User: I want to understand the surface that a 63-residue minibinder covers on its target, a viral histone-like protein from Bacteria, and which edits would improve the fit. These are the sequences.
Target: MAVKKKAASKKVATRKAPAIASKQTKTQVIQHISDSTGLTRKDVSAVLGALGDLVQGHMRKRGSGEFQIPETGVKIRRVKKPARKARMGRNPATGEEIKIAAKPASTTVRVTALKSLKEAVKS
Starting binder: MSEETRRTLESLEDAMLENATRAAQIALDGGSKEELEEALAQHALAAVMFKETERRVAEEENQ

Modelled complex:
Amino acid sequence: MAVKKKAASKKVATRKAPAIASKQTKTQVIQHISDSTGLTRKDVSAVLGALGDLVQGHMRKRGSGEFQIPETGVKIRRVKKPARKARMGRNPATGEEIKIAAKPASTTVRVTALKSLKEAVKS
Amino acid sequence: MSEETRRTLESLEDAMLENATRAAQIALDGGSKEELEEALAQHALAAVMFKETERRVAEEENQ
């Protein structure tokens, strides 16, 4: 790619955005991104690999537990849910005592759309 | 912006969130790097299509 040259802009939008009727393979996804951005498939693959390393590093136990995916307006977080004890409750409809099972502590993920993404959809 | 375009943006946002969630869950669970990269690839595709759609909306509104 010759980045030092002042090139006339090309209309990259000569194609309509395609409807995706079925899940694309990783190879097809890489090709689409390559076509859309002008990056080679090799470069697209390298970026995805690096991004994967970042997500793994932040999400593992010793990582920060959060990562904003650049340019997409999406943030991921690791969230701990505390344990809850088993207890007795009562079915209000029947008056029957019921056992409410304990819930162990767990760790899960939460993903949020950042303000820039939400505003784009609303506008 | 047309109703069809709004639905397209909403669908792409949903895909972005779903695939980011999948990628984060794979990373949390210690899943394979290949599965993680596949989820991120799908996230990135949806993001690219979202931006393409946004640009079209901006061009239509400037006419």
């Amino acid at each position: 790619m010759a980045v030092k040259k002042k090139a006339a802009s090309k209309k990259v939008a000569t194609r309509k955005a395609p409807a995706i009727a079925s899940k694309q393979t990783k190879t097809q996804v890489i090709q689409h991104i390559s076509d859309s951005t002008g990056l080679t498939r090799k470069d697209v693959s390298a970026v995805l690999g690096a991004l994967g390393d970042l997500v793994q590093g932040h999400m593992r136990k010793r990582g920060s537990g959060e990562f904003q995916i650049p340019e997409t307006g999406v943030k991921i977080r690791r969230v701990k849910k505390p344990a809850r004890k088993a207890r007795m409750g009562r079915n209000p409809a029947t008056g029957e005592e019921i056992k409410i099972a304990a819930k162990p502590a767990s760790t899960t993920v939460r993903v949020t759309a950042l303000k820039s993404l939400k505003e784009a959809v609303k506008s | 912006m047309s109703e069809e375009t709004r639905r397209t943006l909403e669908s792409l946002e949903d895909a972005m969130l779903e695939n980011a969630t999948r990628a984060a869950q794979i990373a949390l669970d210690g899943g394979s790097k290949e599965e993680l990269e596949e989820a991120l690839a799908q996230h990135a595709l949806a993001a690219v299509m979202f931006k393409e759609t946004e640009r079209r909306v901006a061009e239509e509104e400037n006419q």
What does the binder rest on?

Expert: It covers a largely greasy surface with charged and polar residues around it. The binder is two helices. On the first, Leu17, Ala24 and Leu28 lie against target strand residues such as Val74, Ile76 and Val109, while Ala27 meets target Val55 and Met59. On the second, Leu40 meets target Leu51 and Val55, and Phe50 meets target Leu117, Ala120 and Val121. Charge pairs add to this: binder Lys33 with target Asp53, Glu37 with target Lys26, and Lys51 with target Glu71. Everything here, structures and effects alike, is computed from predicted models of the interface, not measured.

User: Take the second helix first. Is it true that arginine in place of Gln42, together with arginine in place of Glu54, would leave binding to the target unaffected?

Expert: No, predicted binding would rise, so both edits are carried forward. Gln42 hydrogen-bonds to the backbone of target Gln24. Arg42 keeps that bond and also lies against target Val29. Glu54 hardly meets target Ala120, whereas Arg54 rests on it. The likely reason is extra reach from two longer side chains, but the pair was changed together, so neither can claim the gain.

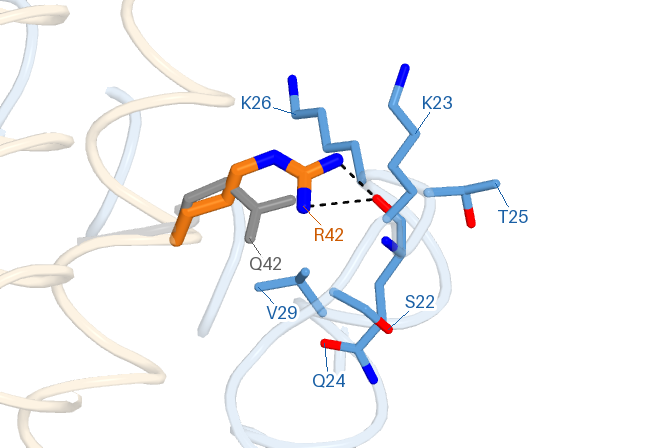
Arginine in place of Gln42 (old side chain gray, new one orange), with target residues including Gln24, Lys26 and Val29 in blue. Dashes in these pictures mark polar contacts in a single prediction; the text goes by what most predictions agree on, which may be fewer bonds.

User: Now four edits on the second helix: arginine in place of Lys33, aspartate in place of Glu34, phenylalanine in place of Arg42 and threonine in place of Met49. Does binding get worse or better with this variant?

Expert: Most likely neither; it is predicted to match the parent sequence, which stays as it was. Arg33 keeps the salt bridge to target Asp53 and adds a hydrogen bond to target Gln56. Asp34 forms a salt bridge with target Lys26. Phe42 gives up the bond to the backbone of target Gln24 but still lies on Val29, now with Thr25 as well. Residue 49 has no steady contact either way. Gains and losses probably offset each other.

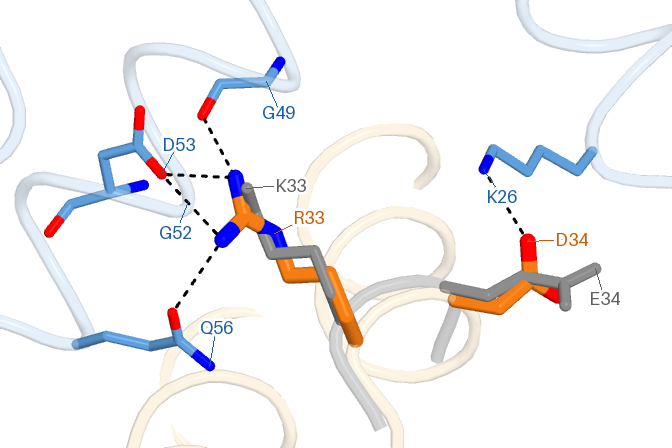
Arginine in place of Lys33 and aspartate in place of Glu34, with target Lys26, Gly49, Gly52, Asp53 and Gln56.

User: If tryptophan replaced Thr21 on the first helix and histidine replaced Lys33 on the second, would you call the result a stronger or weaker binder?

Expert: Weaker, by a large margin in the prediction, so the parent sequence stands. Thr21 only brushes target Val109 and Val111, while Lys33 pairs with target Asp53 and bonds to the backbone of Gly49. The model doesn't settle on a reliable placement for the variant, so there are no new contacts to read. A bulky tryptophan and the loss of lysine's full charge are both plausible causes, and they can't be separated here.

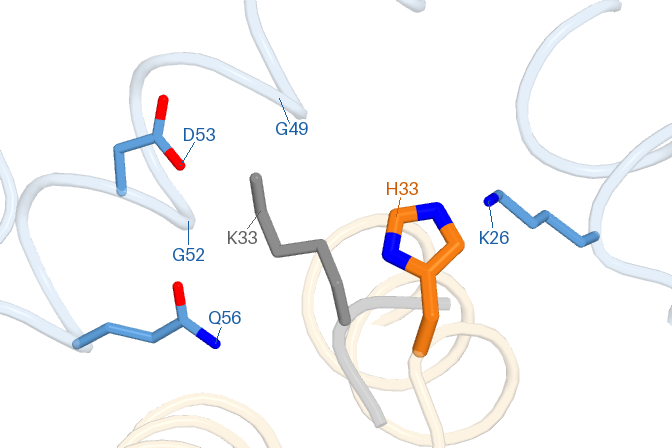
Histidine in place of Lys33, laid onto the parent's pose, with target Lys26, Gly49, Gly52, Asp53 and Gln56.

User: Could tyrosine in place of Ser11, on the first helix, weaken the interaction with the target?

Expert: Unlikely; predicted binding should stay similar, and the parent sequence is kept. Ser11 has no steady contact with the target. Tyr11 rests on target Pro18 and hydrogen-bonds to its backbone. Perhaps this new contact lies too far out on the edge to matter much; a visible contact needn't bring a better prediction.

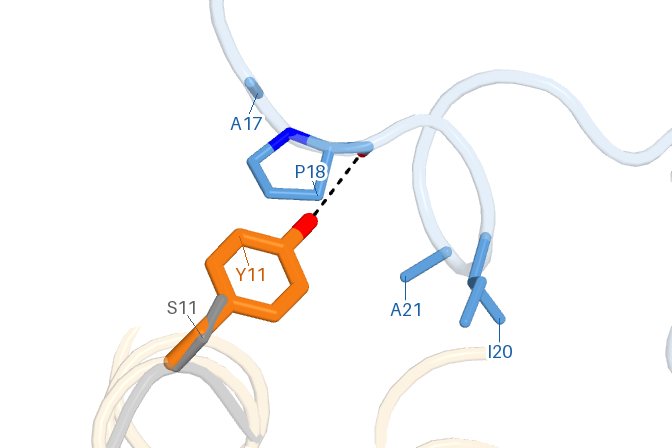
Tyrosine in place of Ser11, with target Ala17, Pro18, Ile20 and Ala21.

User: On the second helix, is it true that phenylalanine in place of His43 would leave binding to the target unaffected?

Expert: No, binding is predicted to rise, and Phe43 joins the parent sequence. His43 lies on target Ile69, Thr72 and Val74 and hydrogen-bonds to Thr72. Phe43 loses that bond but stays on the same three residues. As this is a single edit, the gain belongs to it: an apolar ring probably suits the greasy side chains of Ile69 and Val74 better than a polar one.

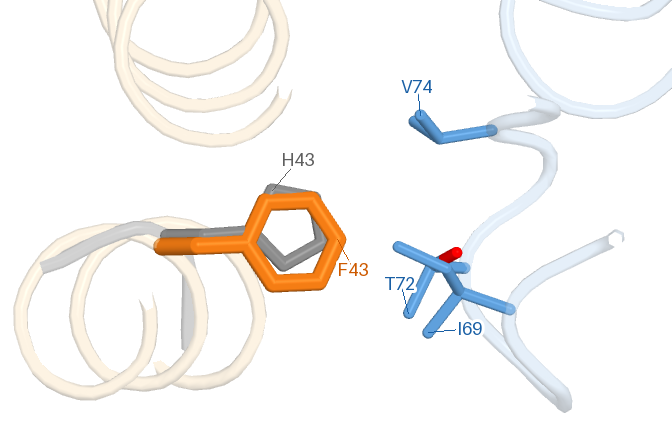
Phenylalanine in place of His43, with target Ile69, Thr72 and Val74.

User: On the first helix, histidine replaces Glu13 and phenylalanine replaces Leu28. Does binding get worse or better?

Expert: Worse, most likely, so neither edit is kept. His13 touches target Leu117 and Val121 just as Glu13 does. Leu28 lies on target Arg78, Thr107, Thr108 and Val109, and Phe28 no longer reaches Thr108. The stiffer, bulkier ring may fit less well there, but the two edits came together and the contact change is small.

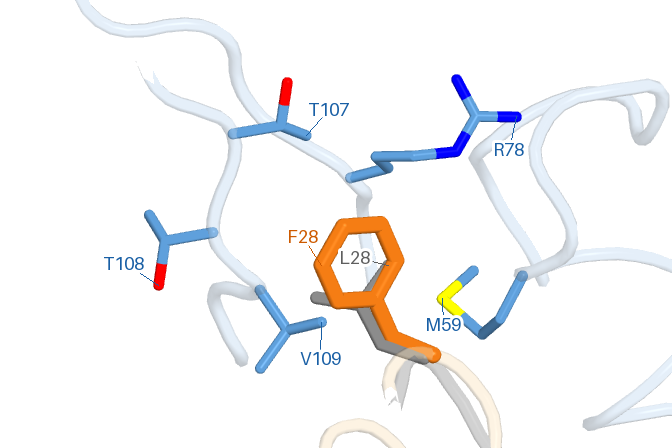
Phenylalanine in place of Leu28, with target Met59, Arg78, Thr107, Thr108 and Val109.

User: Next, tryptophan in place of Ala23 and methionine in place of Gln25 on the first helix, with serine in place of Phe43 and aspartate in place of Val48 on the second. Would that be a stronger or weaker binder?

Expert: Weaker, and the predicted drop is large; the parent sequence remains. Phe43 covers target Ile69, Thr72 and Val74, Gln25 lies on Val109, and Ala23 and Val48 sit only at the margins of contact. The variant has no dependable predicted pose, so its contacts can't explain the fall. Replacing Phe43 with small, polar serine would plausibly hurt, though any of the four could contribute.

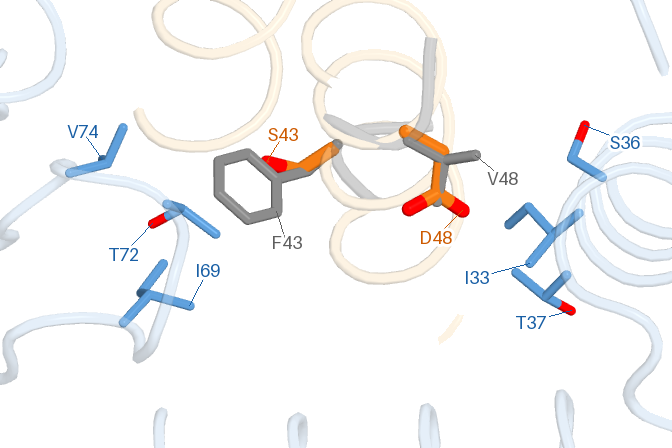
Serine in place of Phe43 and aspartate in place of Val48, laid onto the parent's pose, with target Ile33, Ser36, Thr37, Ile69, Thr72 and Val74.

User: Could methionine in place of Glu10, Glu13 and Leu17 on the first helix, plus glutamine in place of Glu37 on the second, weaken the interaction?

Expert: Unlikely; the prediction stays about level with the parent sequence, which is retained. Met10 rests on target Val121, which Glu10 only grazes. Met13 keeps the contacts with Leu117 and Val121. Met17 trades target Val74 for Val111 and Thr112 while holding Ala113. Gln37, being neutral, loses the salt bridge to target Lys26. More greasy contact may be paying for that lost charge pair.

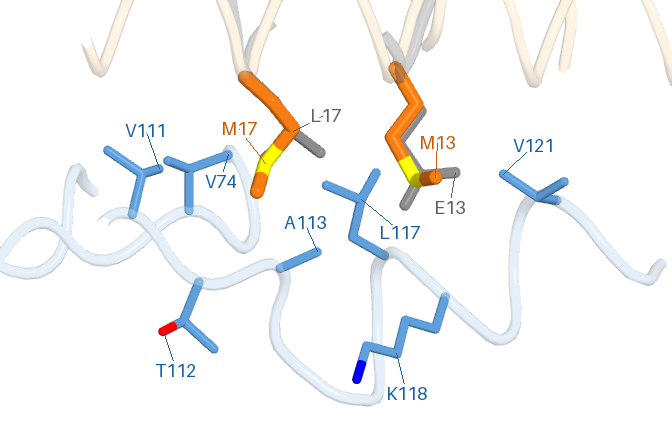
Methionine in place of Leu17 and Glu13, with target Val74, Val111, Thr112, Ala113, Leu117, Lys118 and Val121.

User: Is it true that proline in place of Glu10 on the first helix and lysine in place of Ala44 on the second would leave binding unaffected?

Expert: No, predicted binding would drop a long way, and the parent sequence is unchanged. Glu10 barely meets target Val121, and Ala44 barely meets Ile33 and Leu48, so little direct contact is at stake. No trustworthy pose emerges for the variant. Proline tends to break helices, which may be the trouble, but lysine facing apolar target residues could also contribute.

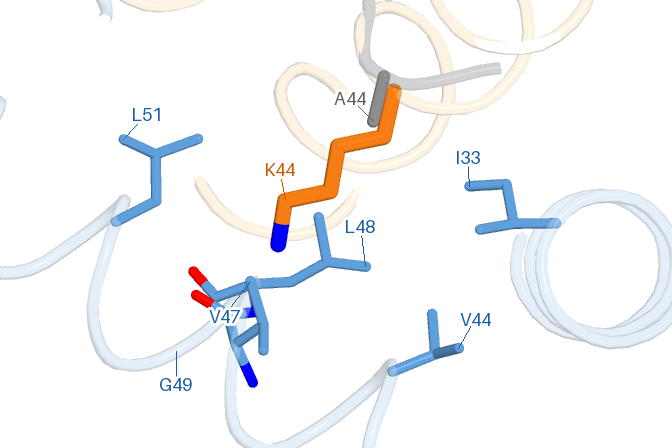
Lysine in place of Ala44, laid onto the parent's pose, with target Ile33, Val44, Val47, Leu48, Gly49 and Leu51.

User: Phenylalanine replaces Leu17 on the first helix; on the second, methionine replaces Lys33, and leucine replaces both Phe43 and Ala44. Better or worse?

Expert: Worse, most likely, and the parent sequence stays. Phe17 gains target Val111 and Thr112, Met33 lies on Gly52 and Gln56, and Leu44 reaches Leu51. Against that, Leu43 loses Val74, Met33 can't pair with Asp53 as a charged lysine can, and both Ala27 and Leu36 come away from Gln56. The likeliest reading is that the new bulk shifts the fit, but no single edit can be blamed.

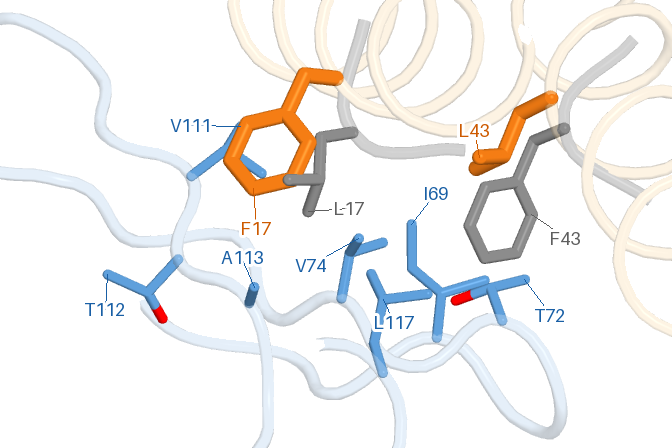
Phenylalanine in place of Leu17 and leucine in place of Phe43, with target Ile69, Thr72, Val74, Val111, Thr112, Ala113 and Leu117.

User: If methionine took the place of Ala24 on the first helix, would the result be a stronger or weaker binder?

Expert: Weaker, with a large predicted loss, so alanine stays. Ala24 sits on target Ile76 and Val109. Met24 keeps both and adds Met59, Arg77 and Arg78. Elsewhere, though, Ala27 loses Val55 and Lys51 loses its salt bridge to Glu71. This is a single edit, so the loss is its own: the longer side chain is probably too large for a close-packed spot.

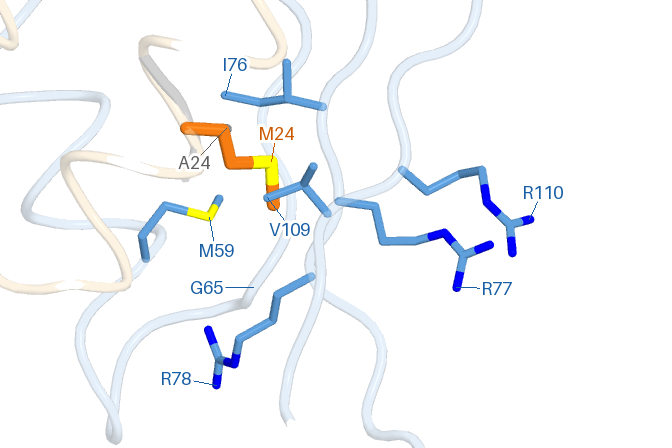
Methionine in place of Ala24, with target Met59, Gly65, Ile76, Arg77, Arg78, Val109 and Arg110.

User: Could histidine in place of Gln25 and glutamine in place of Ala27 on the first helix, with phenylalanine in place of Glu38 and lysine in place of Arg42 on the second, weaken the interaction?

Expert: Yes, it likely weakens it severely, and none of the four is kept. In the parent sequence Gln25 lies on target Val109, Ala27 on Val55, Gln56 and Met59, Glu38 on Lys26, and Arg42 on Val29 with a bond to the backbone of Gln24. The variant's predicted pose is unreliable, so its contacts offer no explanation. Larger, polar glutamine at the greasy Ala27 site is one suspect among four.

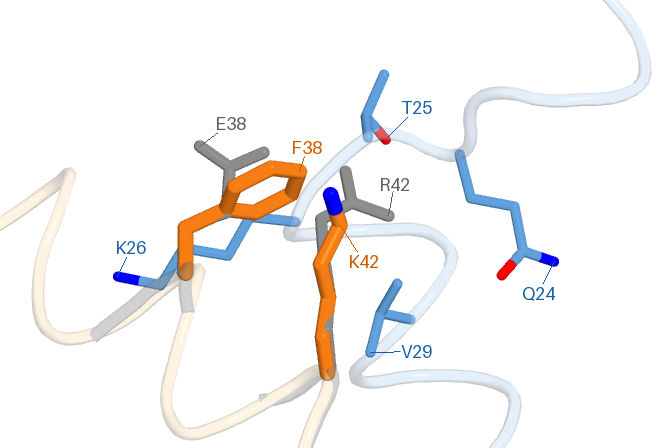
Phenylalanine in place of Glu38 and lysine in place of Arg42, laid onto the parent's pose, with target Gln24, Thr25, Lys26 and Val29.

User: Is it true that arginine in place of Leu45 and isoleucine in place of Phe50, both on the second helix, would leave binding unaffected?

Expert: Yes, essentially unaffected by the prediction, and the parent sequence is kept. Arg45 still covers target Val29, His32 and Ile33, as Leu45 does. Ile50, smaller than phenylalanine, only skims Leu117, Ala120 and Val121. Glu52 gains hydrogen bonds to target His32 and Ser36, which may make up for the weaker hold at position 50.

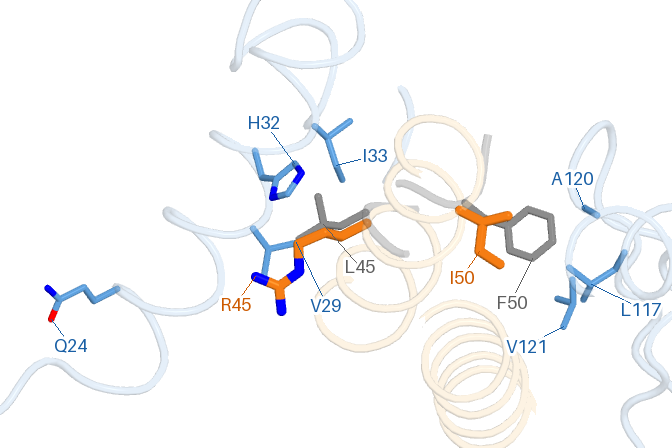
Arginine in place of Leu45 and isoleucine in place of Phe50, with target Gln24, Val29, His32, Ile33, Leu117, Ala120 and Val121.

User: On the first helix, glutamine replaces Met16 and methionine replaces Thr21. Does binding get worse or better?

Expert: Worse, most likely, so the parent sequence holds. Met16 lies on target Thr72 and Leu117, while Gln16 makes only faint contact there. Met21 gains Val109, Arg110 and Val111, yet the prediction still falls. Polar glutamine is probably a poor stand-in for methionine beside Leu117, though Met21 could share the blame.

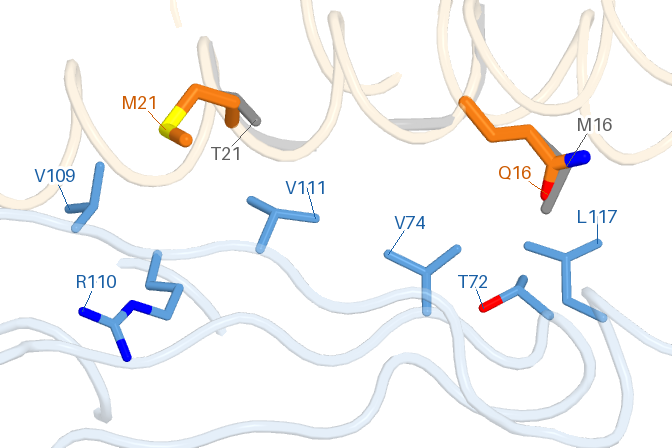
Glutamine in place of Met16 and methionine in place of Thr21, with target Thr72, Val74, Val109, Arg110, Val111 and Leu117.

User: Glutamate replaces Thr8 and methionine replaces Glu13 on the first helix; leucine replaces Ala44 and glutamine replaces Leu45 on the second. Stronger or weaker?

Expert: Stronger, according to the prediction, and all four edits are carried forward. Gln45 keeps target Val29, His32 and Ile33 and adds hydrogen bonds to Gln24 and His32. Leu44 settles on Ile33, which Ala44 barely meets. Met13 holds Leu117 and Val121, and residue 8 has no steady contact before or after. Polar groups meeting polar partners, plus more apolar cover, probably help, but the credit can't be divided.

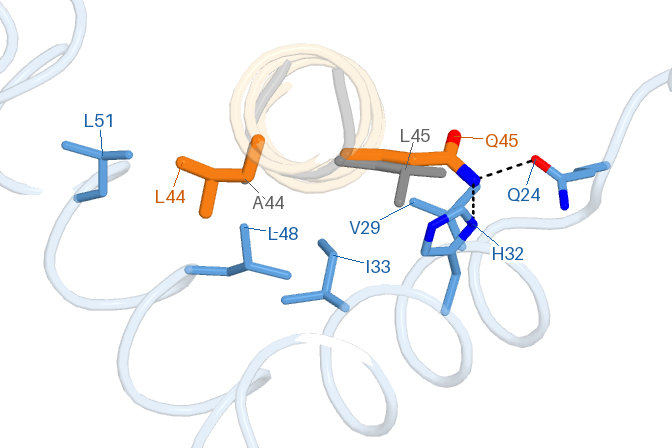
Glutamine in place of Leu45 and leucine in place of Ala44, with target Gln24, Val29, His32, Ile33, Leu48 and Leu51.

User: Could lysine in place of Ala23, on the first helix, weaken the interaction with the target?

Expert: Yes, it likely weakens it greatly, and Ala23 is kept. Ala23 only grazes target Val55, so the size of the predicted fall isn't explained by lost contact, and the variant has no dependable pose to inspect. A long, charged side chain may simply be unwelcome where a small apolar one sits.

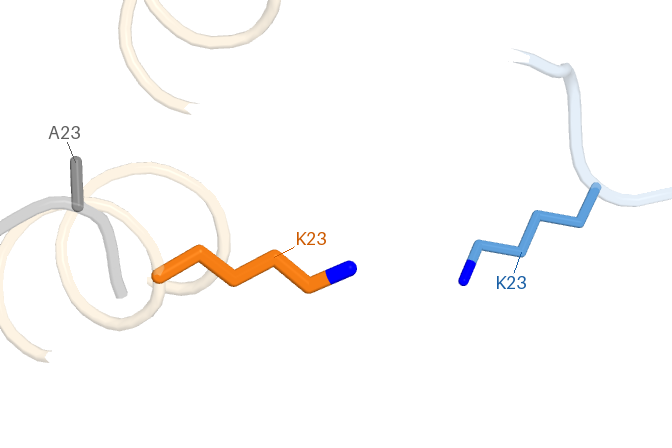
Lysine in place of Ala23, laid onto the parent's pose, with target Lys23.

User: Is it true that valine in place of Ala20, on the first helix, would leave binding unaffected?

Expert: Yes, essentially unaffected in the prediction, so Ala20 remains. It barely meets target Val74, Ile76 and Val111, and Val20 rests firmly on all three. But Leu17 loses its contact with Val74, which may cancel the benefit of the added apolar bulk.

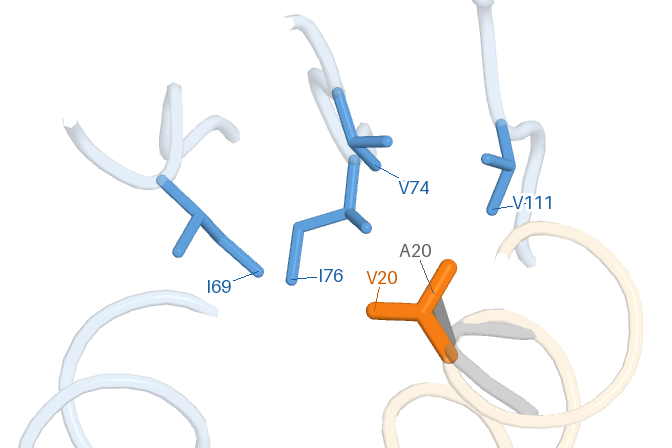
Valine in place of Ala20, with target Ile69, Val74, Ile76 and Val111.

User: Which design comes out best overall?

Expert: The parent sequence as it now stands, carrying Glu8, Met13, Arg42, Phe43, Leu44, Gln45 and Arg54. Its predicted binding is far better than the starting design's, although whether it really binds is unknown.
Final binder: MSEETRRELESLMDAMLENATRAAQIALDGGSKEELEEALARFLQAAVMFKETRRRVAEEENQ

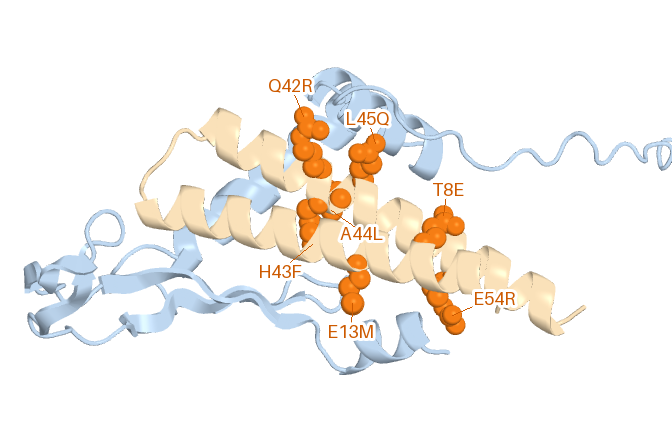
The whole final complex, target pale blue and binder pale orange, with side chains that differ from the start shown as orange spheres.

User: So what does this target want from a binder?

Expert: The predictions favor apolar side chains over its greasy surface. Position 43 has the clearest case: phenylalanine beats histidine on its own over target Ile69, Thr72 and Val74, and the variants with serine or leucine there fare worse, though other edits came with them. Leu17, Leu28, Leu40 and Phe50 carry more of this apolar contact, and Met16 seems better left alone. Methionine at position 13 is tolerated in one variant and part of a gain in another.

Around that core, polar and charged side chains suit polar or charged neighbors. Gln45 reaches target Gln24 and His32, Arg42 the backbone of Gln24, Lys33 pairs with Asp53, and Glu37 with Lys26. The evidence for each is shared with other edits, and some swaps at positions 37, 42 and 45 cost nothing overall.

What to avoid is clearest where the first helix runs close to the target. Ala24 should stay small, since methionine alone brings a large predicted loss, and Ala23 should not become lysine. Position 20 accepts valine without gaining from it. Proline within a helix is a sensible thing to avoid, though its one appearance came with a second edit. Above all, extra contacts alone are a poor guide: Met24 and Tyr11 both add them, and neither improves the prediction.